The target is a DUF736 domain-containing protein from Sphingomonadaceae.

Target sequence: MPAIGYVTRDENGTFKGQLKTLSIRAEIAIVPNSRKANDVQPDYRVLAGDVEIGAGWMRRSEASGRDYVSLSLAAPEFGPRRLYANLGRAAGQDENVFAVLWNPAD

Starting minibinder sequence: GLTFAERAERFLKELFEKVKKGEASKQEWLDAFMSLLERAVFLGDKEAAKKLWSEYDKFMNYFYN

Predicted structure:
């Protein structure tokens, strides 16, 4: 799965960084959903500036037992269809750096 | 008859088999999943959401993990 951006998790659990593709350069924040009222609602909101462009859910991989964040993004810049991605730990020494891993849908 | 949760689960299981055979795309599956999940959120249907996420985990493990 190719990386389309990188974000860093802060002490509040917010991930901040950039989406960076050939045509997209956007600052994003993946923010804990303080408005969550039940278990069905998303765990995170995804913002580009003041614009909400998606949502996130904390998941646990049954294969690895590791937690990850699943993302669904929608904006005209991504085309007519939703863009799906996961946050995965970036290789390296900093535990708080995560790659935005695009789930190519064919 | 079948509940929404049961119909959604059955639909995703059948679509998953089509994706494995190349008769449908991963995009089709993920879009169907997200649409059903949005409906479960709107209805507050916890059982539907649980089944949908269970199918999502299987799909991800097969194709991406």
């Amino acid at each position: 799965m190719p990386a389309i951006g990188y974000v860093t998790r802060d002490e509040n659990g917010t991930f901040k960084g950039q989406l960076k593709t050939l045509s997209i350069r956007a600052e994003i924040a993946i923010v804990p959903n303080s408005r969550k009222a039940n278990d069905v609602q998303p765990d995170y909101r995804v913002l580009a500036g003041d614009v909400e462009i998606g949502a996130g859910w904390m998941r646990r991989s049954e294969a690895s037992g590791r937690d990850y964040v699943s993302l669904s993004l929608a904006a005209p810049e991504f085309g007519p269809r939703r863009l799906y991605a996961n946050l995965g730990r970036a290789a390296g020494q900093d535990e708080n750096v995560f790659a935005v891993l695009w789930n190519p849908a064919d | 008859g079948l509940t929404f949760a049961e119909r959604a689960e059955r639909f995703l299981k059948e679509l998953f088999e089509k994706v494995k055979k190349g008769e449908a795309s991963k995009q089709e599956w993920l879009d169907a999943f997200m649409s059903l999940l949005e409906r479960a959120v709107f209805l507050g249907d916890k059982e539907a959401a649980k089944k949908l996420w269970s199918e999502y985990d299987k799909f991800m493990n097969y194709f991406y993990n």

All structures and outcomes here come from computation, and none was measured in an experiment.

## Candidate 1: N65I

The binder's last residue, N65, only grazes the target's S61. Is N65I predicted to make this binder stickier to the target?

No, it comes out about equally sticky. Isoleucine settles against the target's S61 and Y68, but contact at a presumably mobile chain end may be worth little. The starting design remains the running best.

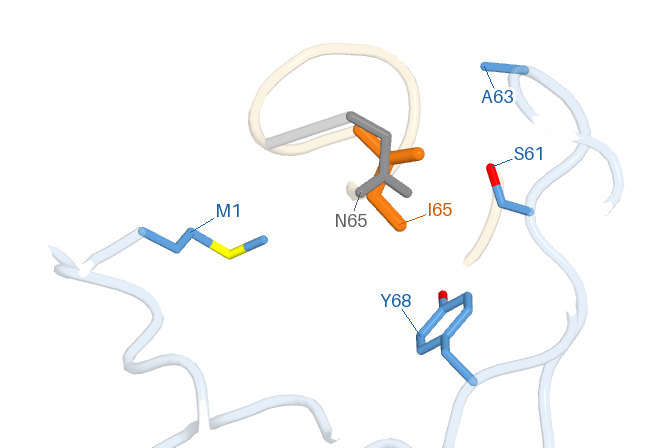
N65I is shown near the target's S61 and Y68, with the old side chain gray, the new one orange and target residues blue. In every panel, a dashed line is a polar contact in that particular model; some don't hold up in repeat predictions, and the text doesn't count them.

## Candidate 2: M34N

M34, in the binder's second helix, lies against the target's W57, S72, R82 and Y84. How is M34N predicted to fare against the running best?

It fares better and is carried forward. Asparagine gives up W57, keeps R82 and Y84, and forms a hydrogen bond with S72. A short polar side chain probably suits the serine hydroxyl better than methionine does.

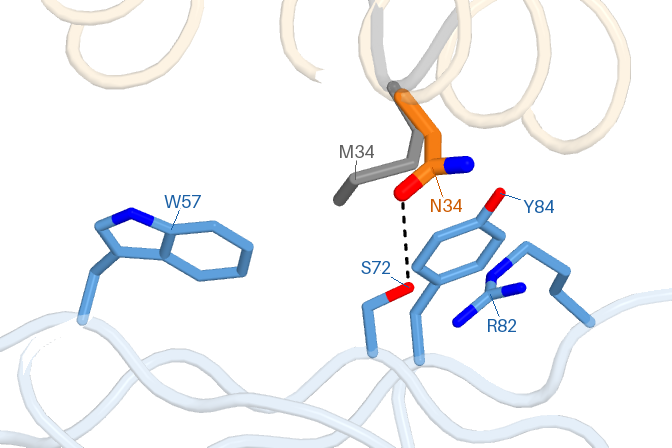
M34N is shown with the target's W57, S72, R82 and Y84.

## Candidate 3: K26E

K26, early in the binder's second helix, rests against the target's D106 and makes a backbone hydrogen bond with it. What is the expected binding outcome of K26E?

Binding is probably diminished, so lysine stays. Glutamate only brushes the target's P104 and D106, and the binder's Y64 loses its hydrogen bond to the P104 backbone. Placing a negative charge beside an aspartate is the likely problem.

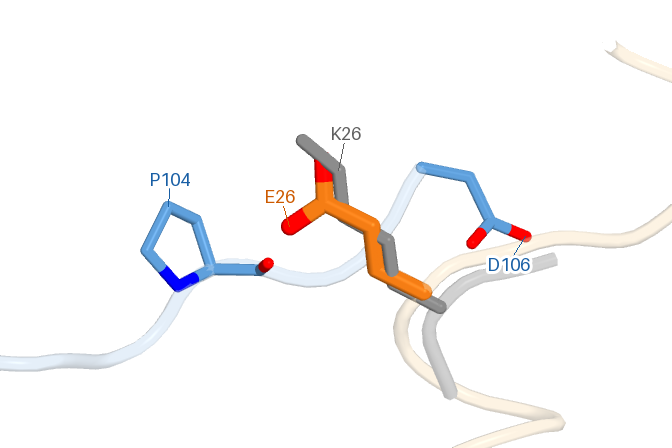
K26E is shown beside the target's P104 and D106.

## Candidate 4: S25T

S25, in the loop before the binder's second helix, makes faint contact with the target's D106. Does S25T make the modelled binder stickier?

Yes, it is predicted to be stickier, and it becomes the running best. Threonine itself hardly reaches the target's A105, but the binder's K26 now leans on that alanine and Q27 forms a backbone-to-backbone hydrogen bond with it. The benefit may be indirect, through better positioning of the start of the helix.

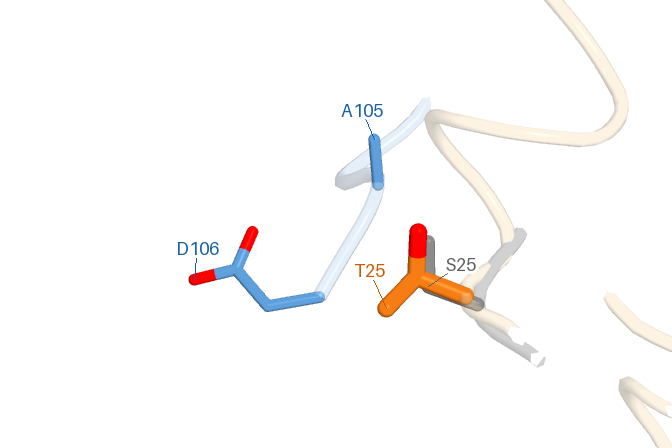
S25T is shown near the target's A105 and D106.

## Candidate 5: N34Q

The binder's N34 hydrogen-bonds to the target's S72 and touches R82 and Y84. How does N34Q compare with the running best in the prediction?

It fares worse, and asparagine is retained. Glutamine keeps the same partners, including the bond to S72, so these contacts do not explain the drop. Since methionine also does less well here, the site may prefer a shorter side chain.

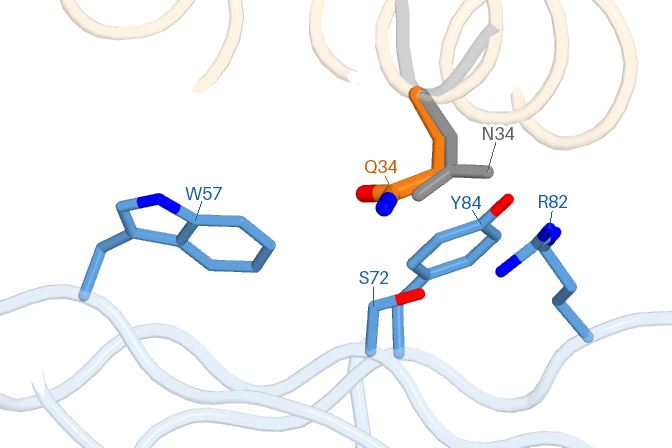
N34Q is shown among the target's W57, S72, R82 and Y84.

## Candidate 6: V41G

V41, late in the binder's second helix, sits against the target's loop residues V40 and Q41. What is V41G expected to do to binding?

It probably improves binding, and it is kept. Glycine makes backbone hydrogen bonds with the target's N38 and Q41, while the binder's K46 shifts from V40 to a salt bridge with D39. Removing the side chain seems to let the target's loop come close enough for these polar contacts.

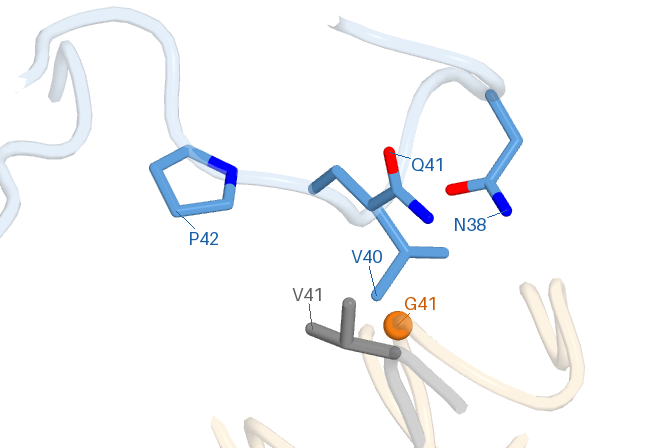
V41G is shown against the target's N38, V40, Q41 and P42.

## Candidate 7: L30F + E38M + K51R + Y56H

In the binder's second helix, L30 touches the target's Y84 and makes a backbone hydrogen bond with it, while E38 skims R82. In the third helix, K51 has no lasting target contact and Y56 hydrogen-bonds to the target's S70. Is L30F + E38M + K51R + Y56H predicted to make the binder stickier?

Yes, it comes out stickier, and all four mutations are carried forward. F30 keeps the Y84 contacts and also reaches the target's N103 and A105, and M38 lies against W57. R51 stays clear of the target, while H56 loses the hydrogen bond and only brushes Y68 and S70. The binder's D57 also loses its salt bridge to the target's R59. Added nonpolar contact may outweigh these losses, but no single mutation can be given the credit.

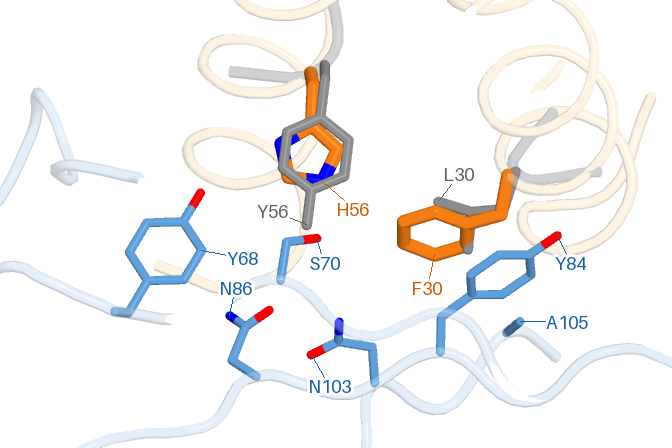
L30F and Y56H are shown with the target's Y68, S70, Y84, N86, N103 and A105.

## Candidate 8: K26F

The binder's K26 now touches the target's A105 and forms a salt bridge with D106. How is K26F predicted to fare?

It fares far worse and is dropped. Phenylalanine still meets A105 and makes a backbone hydrogen bond with D106, but it cannot form the salt bridge, and the binder's F30 loses contact with A105. Taken with the glutamate result, this suggests that the target's acidic end favors a positive partner.

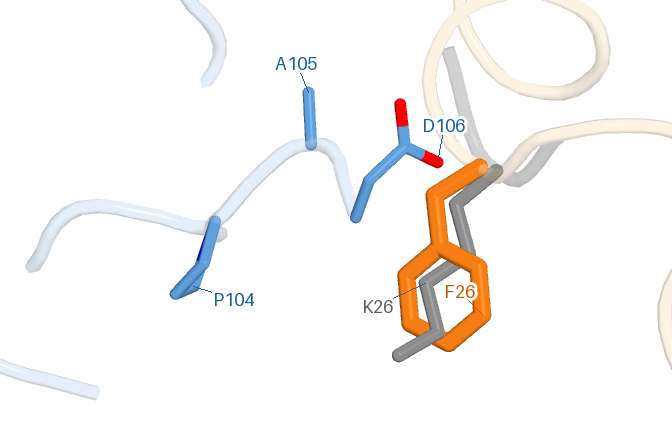
K26F is shown beside the target's P104, A105 and D106.

## Candidate 9: F30H

The binder's F30 contacts the target's Y84, N103 and A105, with a backbone hydrogen bond to Y84. What is the expected binding outcome of F30H?

Binding is probably unchanged, and the running best keeps F30. Histidine preserves the contact and the bond with Y84 but no longer reaches N103 or A105. Those outer contacts appear to contribute little.

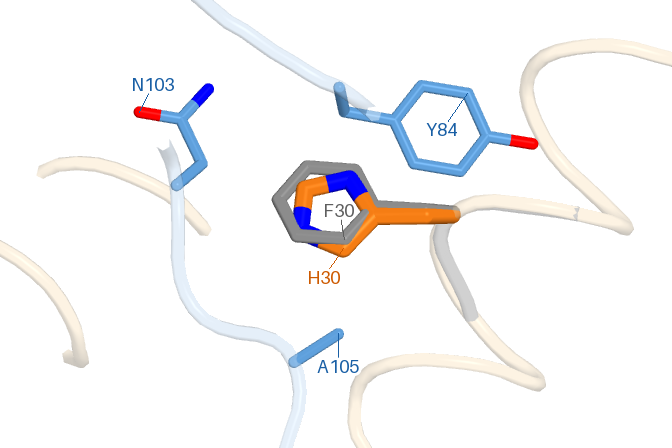
F30H is shown with the target's Y84, N103 and A105.

## Candidate 10: F30S

Serine is much smaller than the binder's F30, whose ring spans the target's Y84, N103 and A105. Does F30S make the modelled binder stickier?

No, it is predicted to be about equally sticky, so F30 stays. Serine holds only Y84, and the binder's Q27 loses its backbone bond to the target's A105. Every residue modelled here in a confident complex makes the backbone hydrogen bond with Y84, which may explain why side-chain size matters so little.

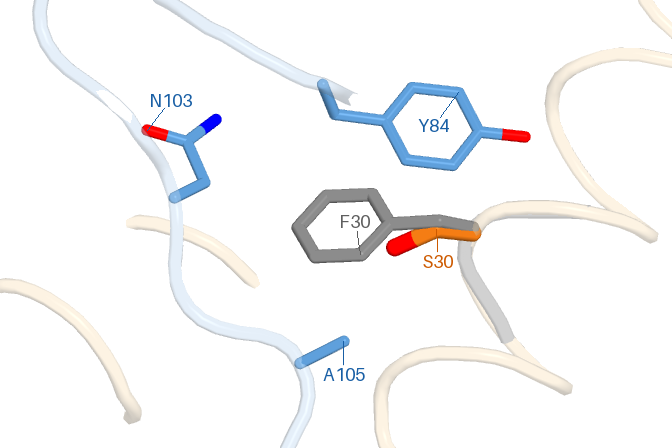
F30S is shown near the target's Y84, N103 and A105.

## Candidate 11: D31P

D31, within the binder's second helix, hydrogen-bonds to the target's Y84. How does D31P compare with the running best in the prediction?

It fares far worse and is set aside. Proline hardly contacts Y84, the binder's F30 loses its backbone bond to that tyrosine, and Q27 loses its bond to the target's R82 backbone. Losing the aspartate's hydrogen bond probably unsettles this patch, and proline may also distort the helix.

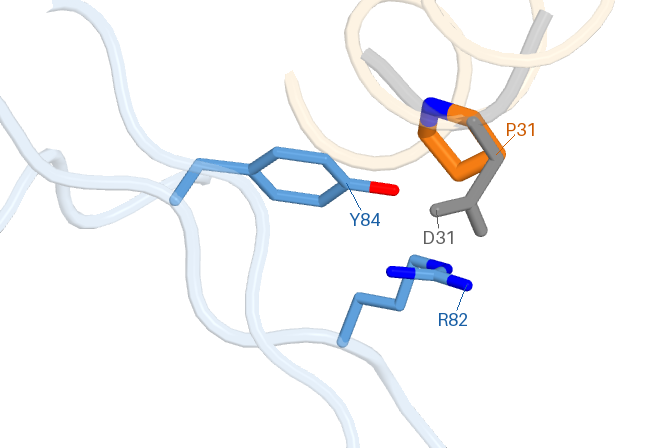
D31P is shown next to the target's R82 and Y84.

## Candidate 12: Y64L

Y64, at the end of the binder's third helix, nestles against the target's M1, N103 and P104 and hydrogen-bonds to the P104 backbone. What is Y64L expected to do to binding?

It probably diminishes binding, so tyrosine is retained. Leucine touches only N103. It likely lacks both the reach to bridge the two ends of the target chain and the hydroxyl to bond with P104.

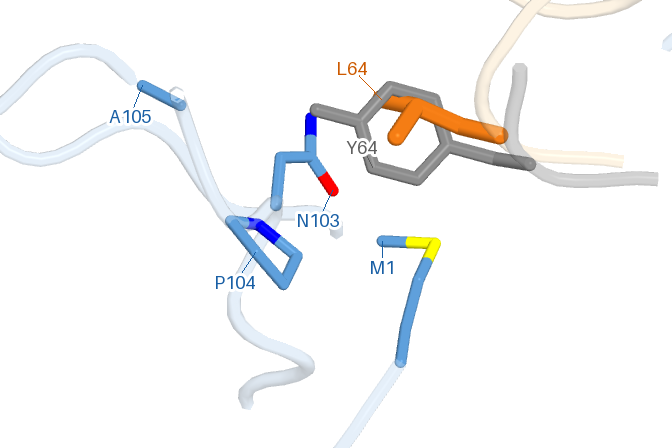
Y64L is shown with the target's M1, N103, P104 and A105.

## Candidate 13: G41V

The binder's G41 makes backbone hydrogen bonds with the target's N38 and Q41. Is restoring the original residue with G41V predicted to make the binder stickier?

No, it comes out less sticky, and glycine stays. Valine returns to the target's V40 and Q41, but the backbone bonds disappear, as does the salt bridge between the binder's K46 and the target's D39. This mirrors V41G and supports the idea that a side chain here holds the loop away.

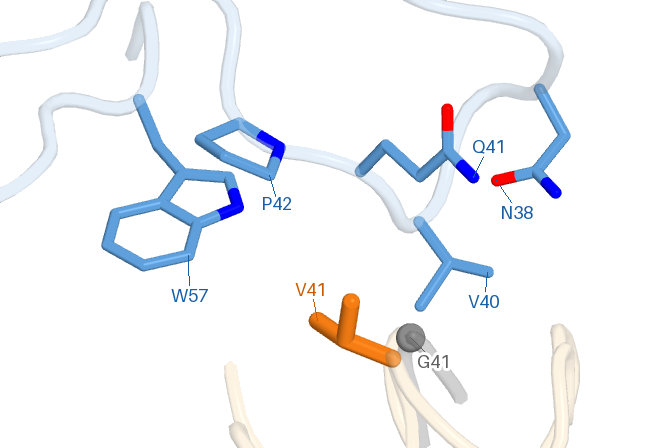
G41V is shown against the target's N38, V40, Q41, P42 and W57.

## Candidate 14: Q27R + F30I + D45L + A49R

The binder's Q27 touches the target's R81 and A105 and hydrogen-bonds to the backbones of R82 and A105, while F30 contacts Y84, N103 and A105. The binder's D45, in a loop, grazes the target's V40, and A49 in the third helix rests against it. How is Q27R + F30I + D45L + A49R predicted to fare?

It fares far worse, and none of the mutations is kept. The binder cannot be placed reliably on the target, so its new contacts are unknown. R27 might be repelled by the target's R81 and R82, or R49 might crowd V40, but the cause cannot be assigned to any one mutation.

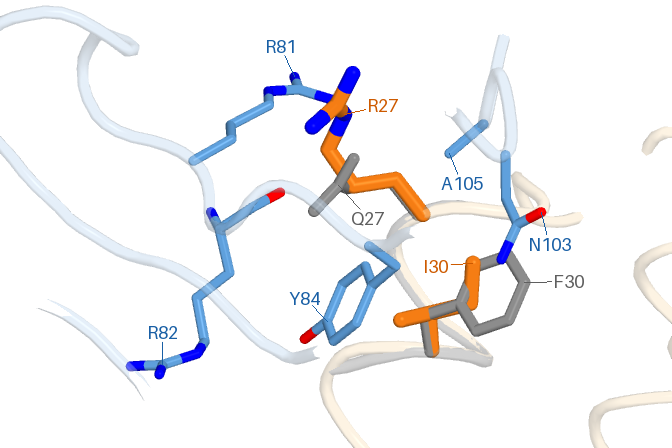
Q27R and F30I, with the variant laid onto the earlier design's pose, are shown near the target's R81, R82, Y84, N103 and A105.

## Candidate 15: N61L

N61, in the binder's third helix, has only a glancing contact with the target's A63. What is the expected binding outcome of N61L?

Binding is probably unchanged, and the running best keeps N61. Leucine finds no stable partner on the target, which suggests that this position lies outside the working interface. The binder's D57 regains its salt bridge with the target's R59, with no evident benefit.

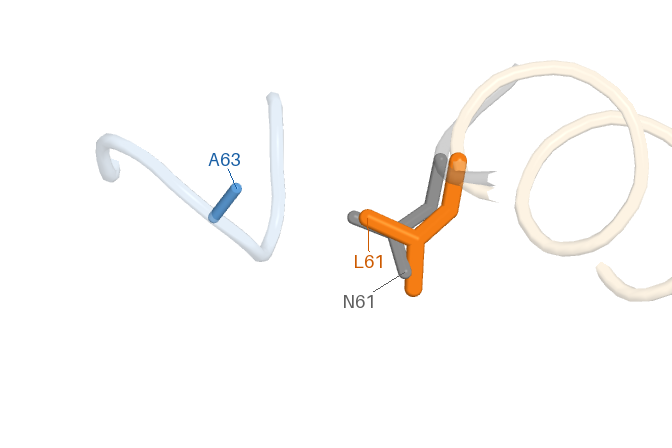
N61L is shown near the target's A63.

## Candidate 16: D31I

The binder's D31 offers its carboxylate to the target's Y84 in a hydrogen bond. Does D31I make the modelled binder stickier?

No, it is predicted to be far less sticky and is dropped. Isoleucine scarcely meets Y84, the binder's F30 loses its backbone bond to that residue, and N34 loses contact with it too. Because isoleucine and proline both cost so much, the missing aspartate is a likelier common cause than proline's effect on the helix.

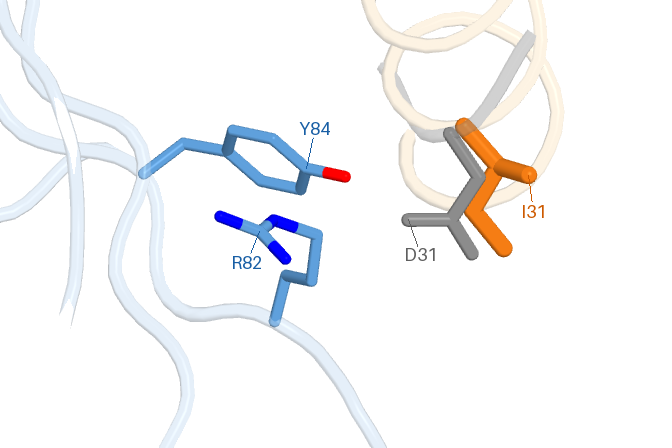
D31I is shown beside the target's R82 and Y84.

## Which design comes out on top?

Candidate 7 is the overall best, with a confidently modelled interface and far better predicted binding than the starting design. It carries S25T + L30F + M34N + E38M + V41G + K51R + Y56H.

Final sequence: GLTFAERAERFLKELFEKVKKGEATKQEWFDAFNSLLMRAGFLGDKEAAKRLWSEHDKFMNYFYN

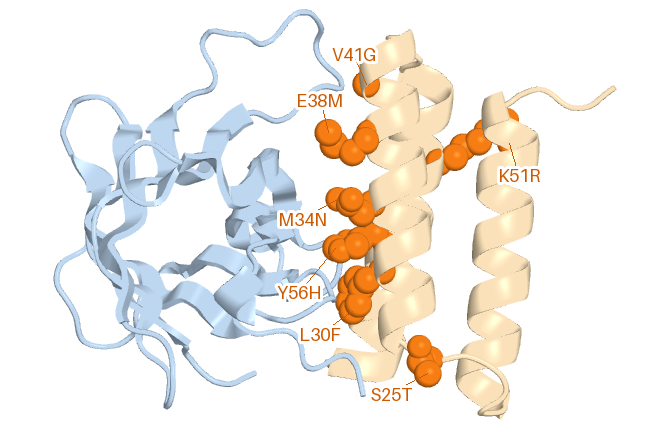
The whole final complex is shown with the target pale blue, the binder pale orange and the side chains that differ from the start as orange spheres.

## What does this target want from a binder?

The predictions favor a polar fit around the target's Y84 and S72, with aspartate at binder position 31 and asparagine at 34. Position 30 accepts phenylalanine, histidine or serine about equally. At the target's C-terminal end, they favor lysine at binder position 26 facing D106, threonine over serine at 25, and tyrosine at 64 reaching M1, N103 and P104. Near the target's N38 to Q41 loop, they favor glycine at 41, which appears to let the binder's K46 pair with D39.

The best model also has the binder's L37, M38 and W53 covering the target's W57, Q27 bonding to the target's backbone, and A49 against V40, though none of these is tested alone.

The predictions argue against glutamate or phenylalanine at binder position 26, proline or isoleucine at 31, the longer methionine or glutamine at 34, valine at 41 and leucine at 64. Hydrophobic replacements at the edge, at 61 and 65, bring no predicted gain.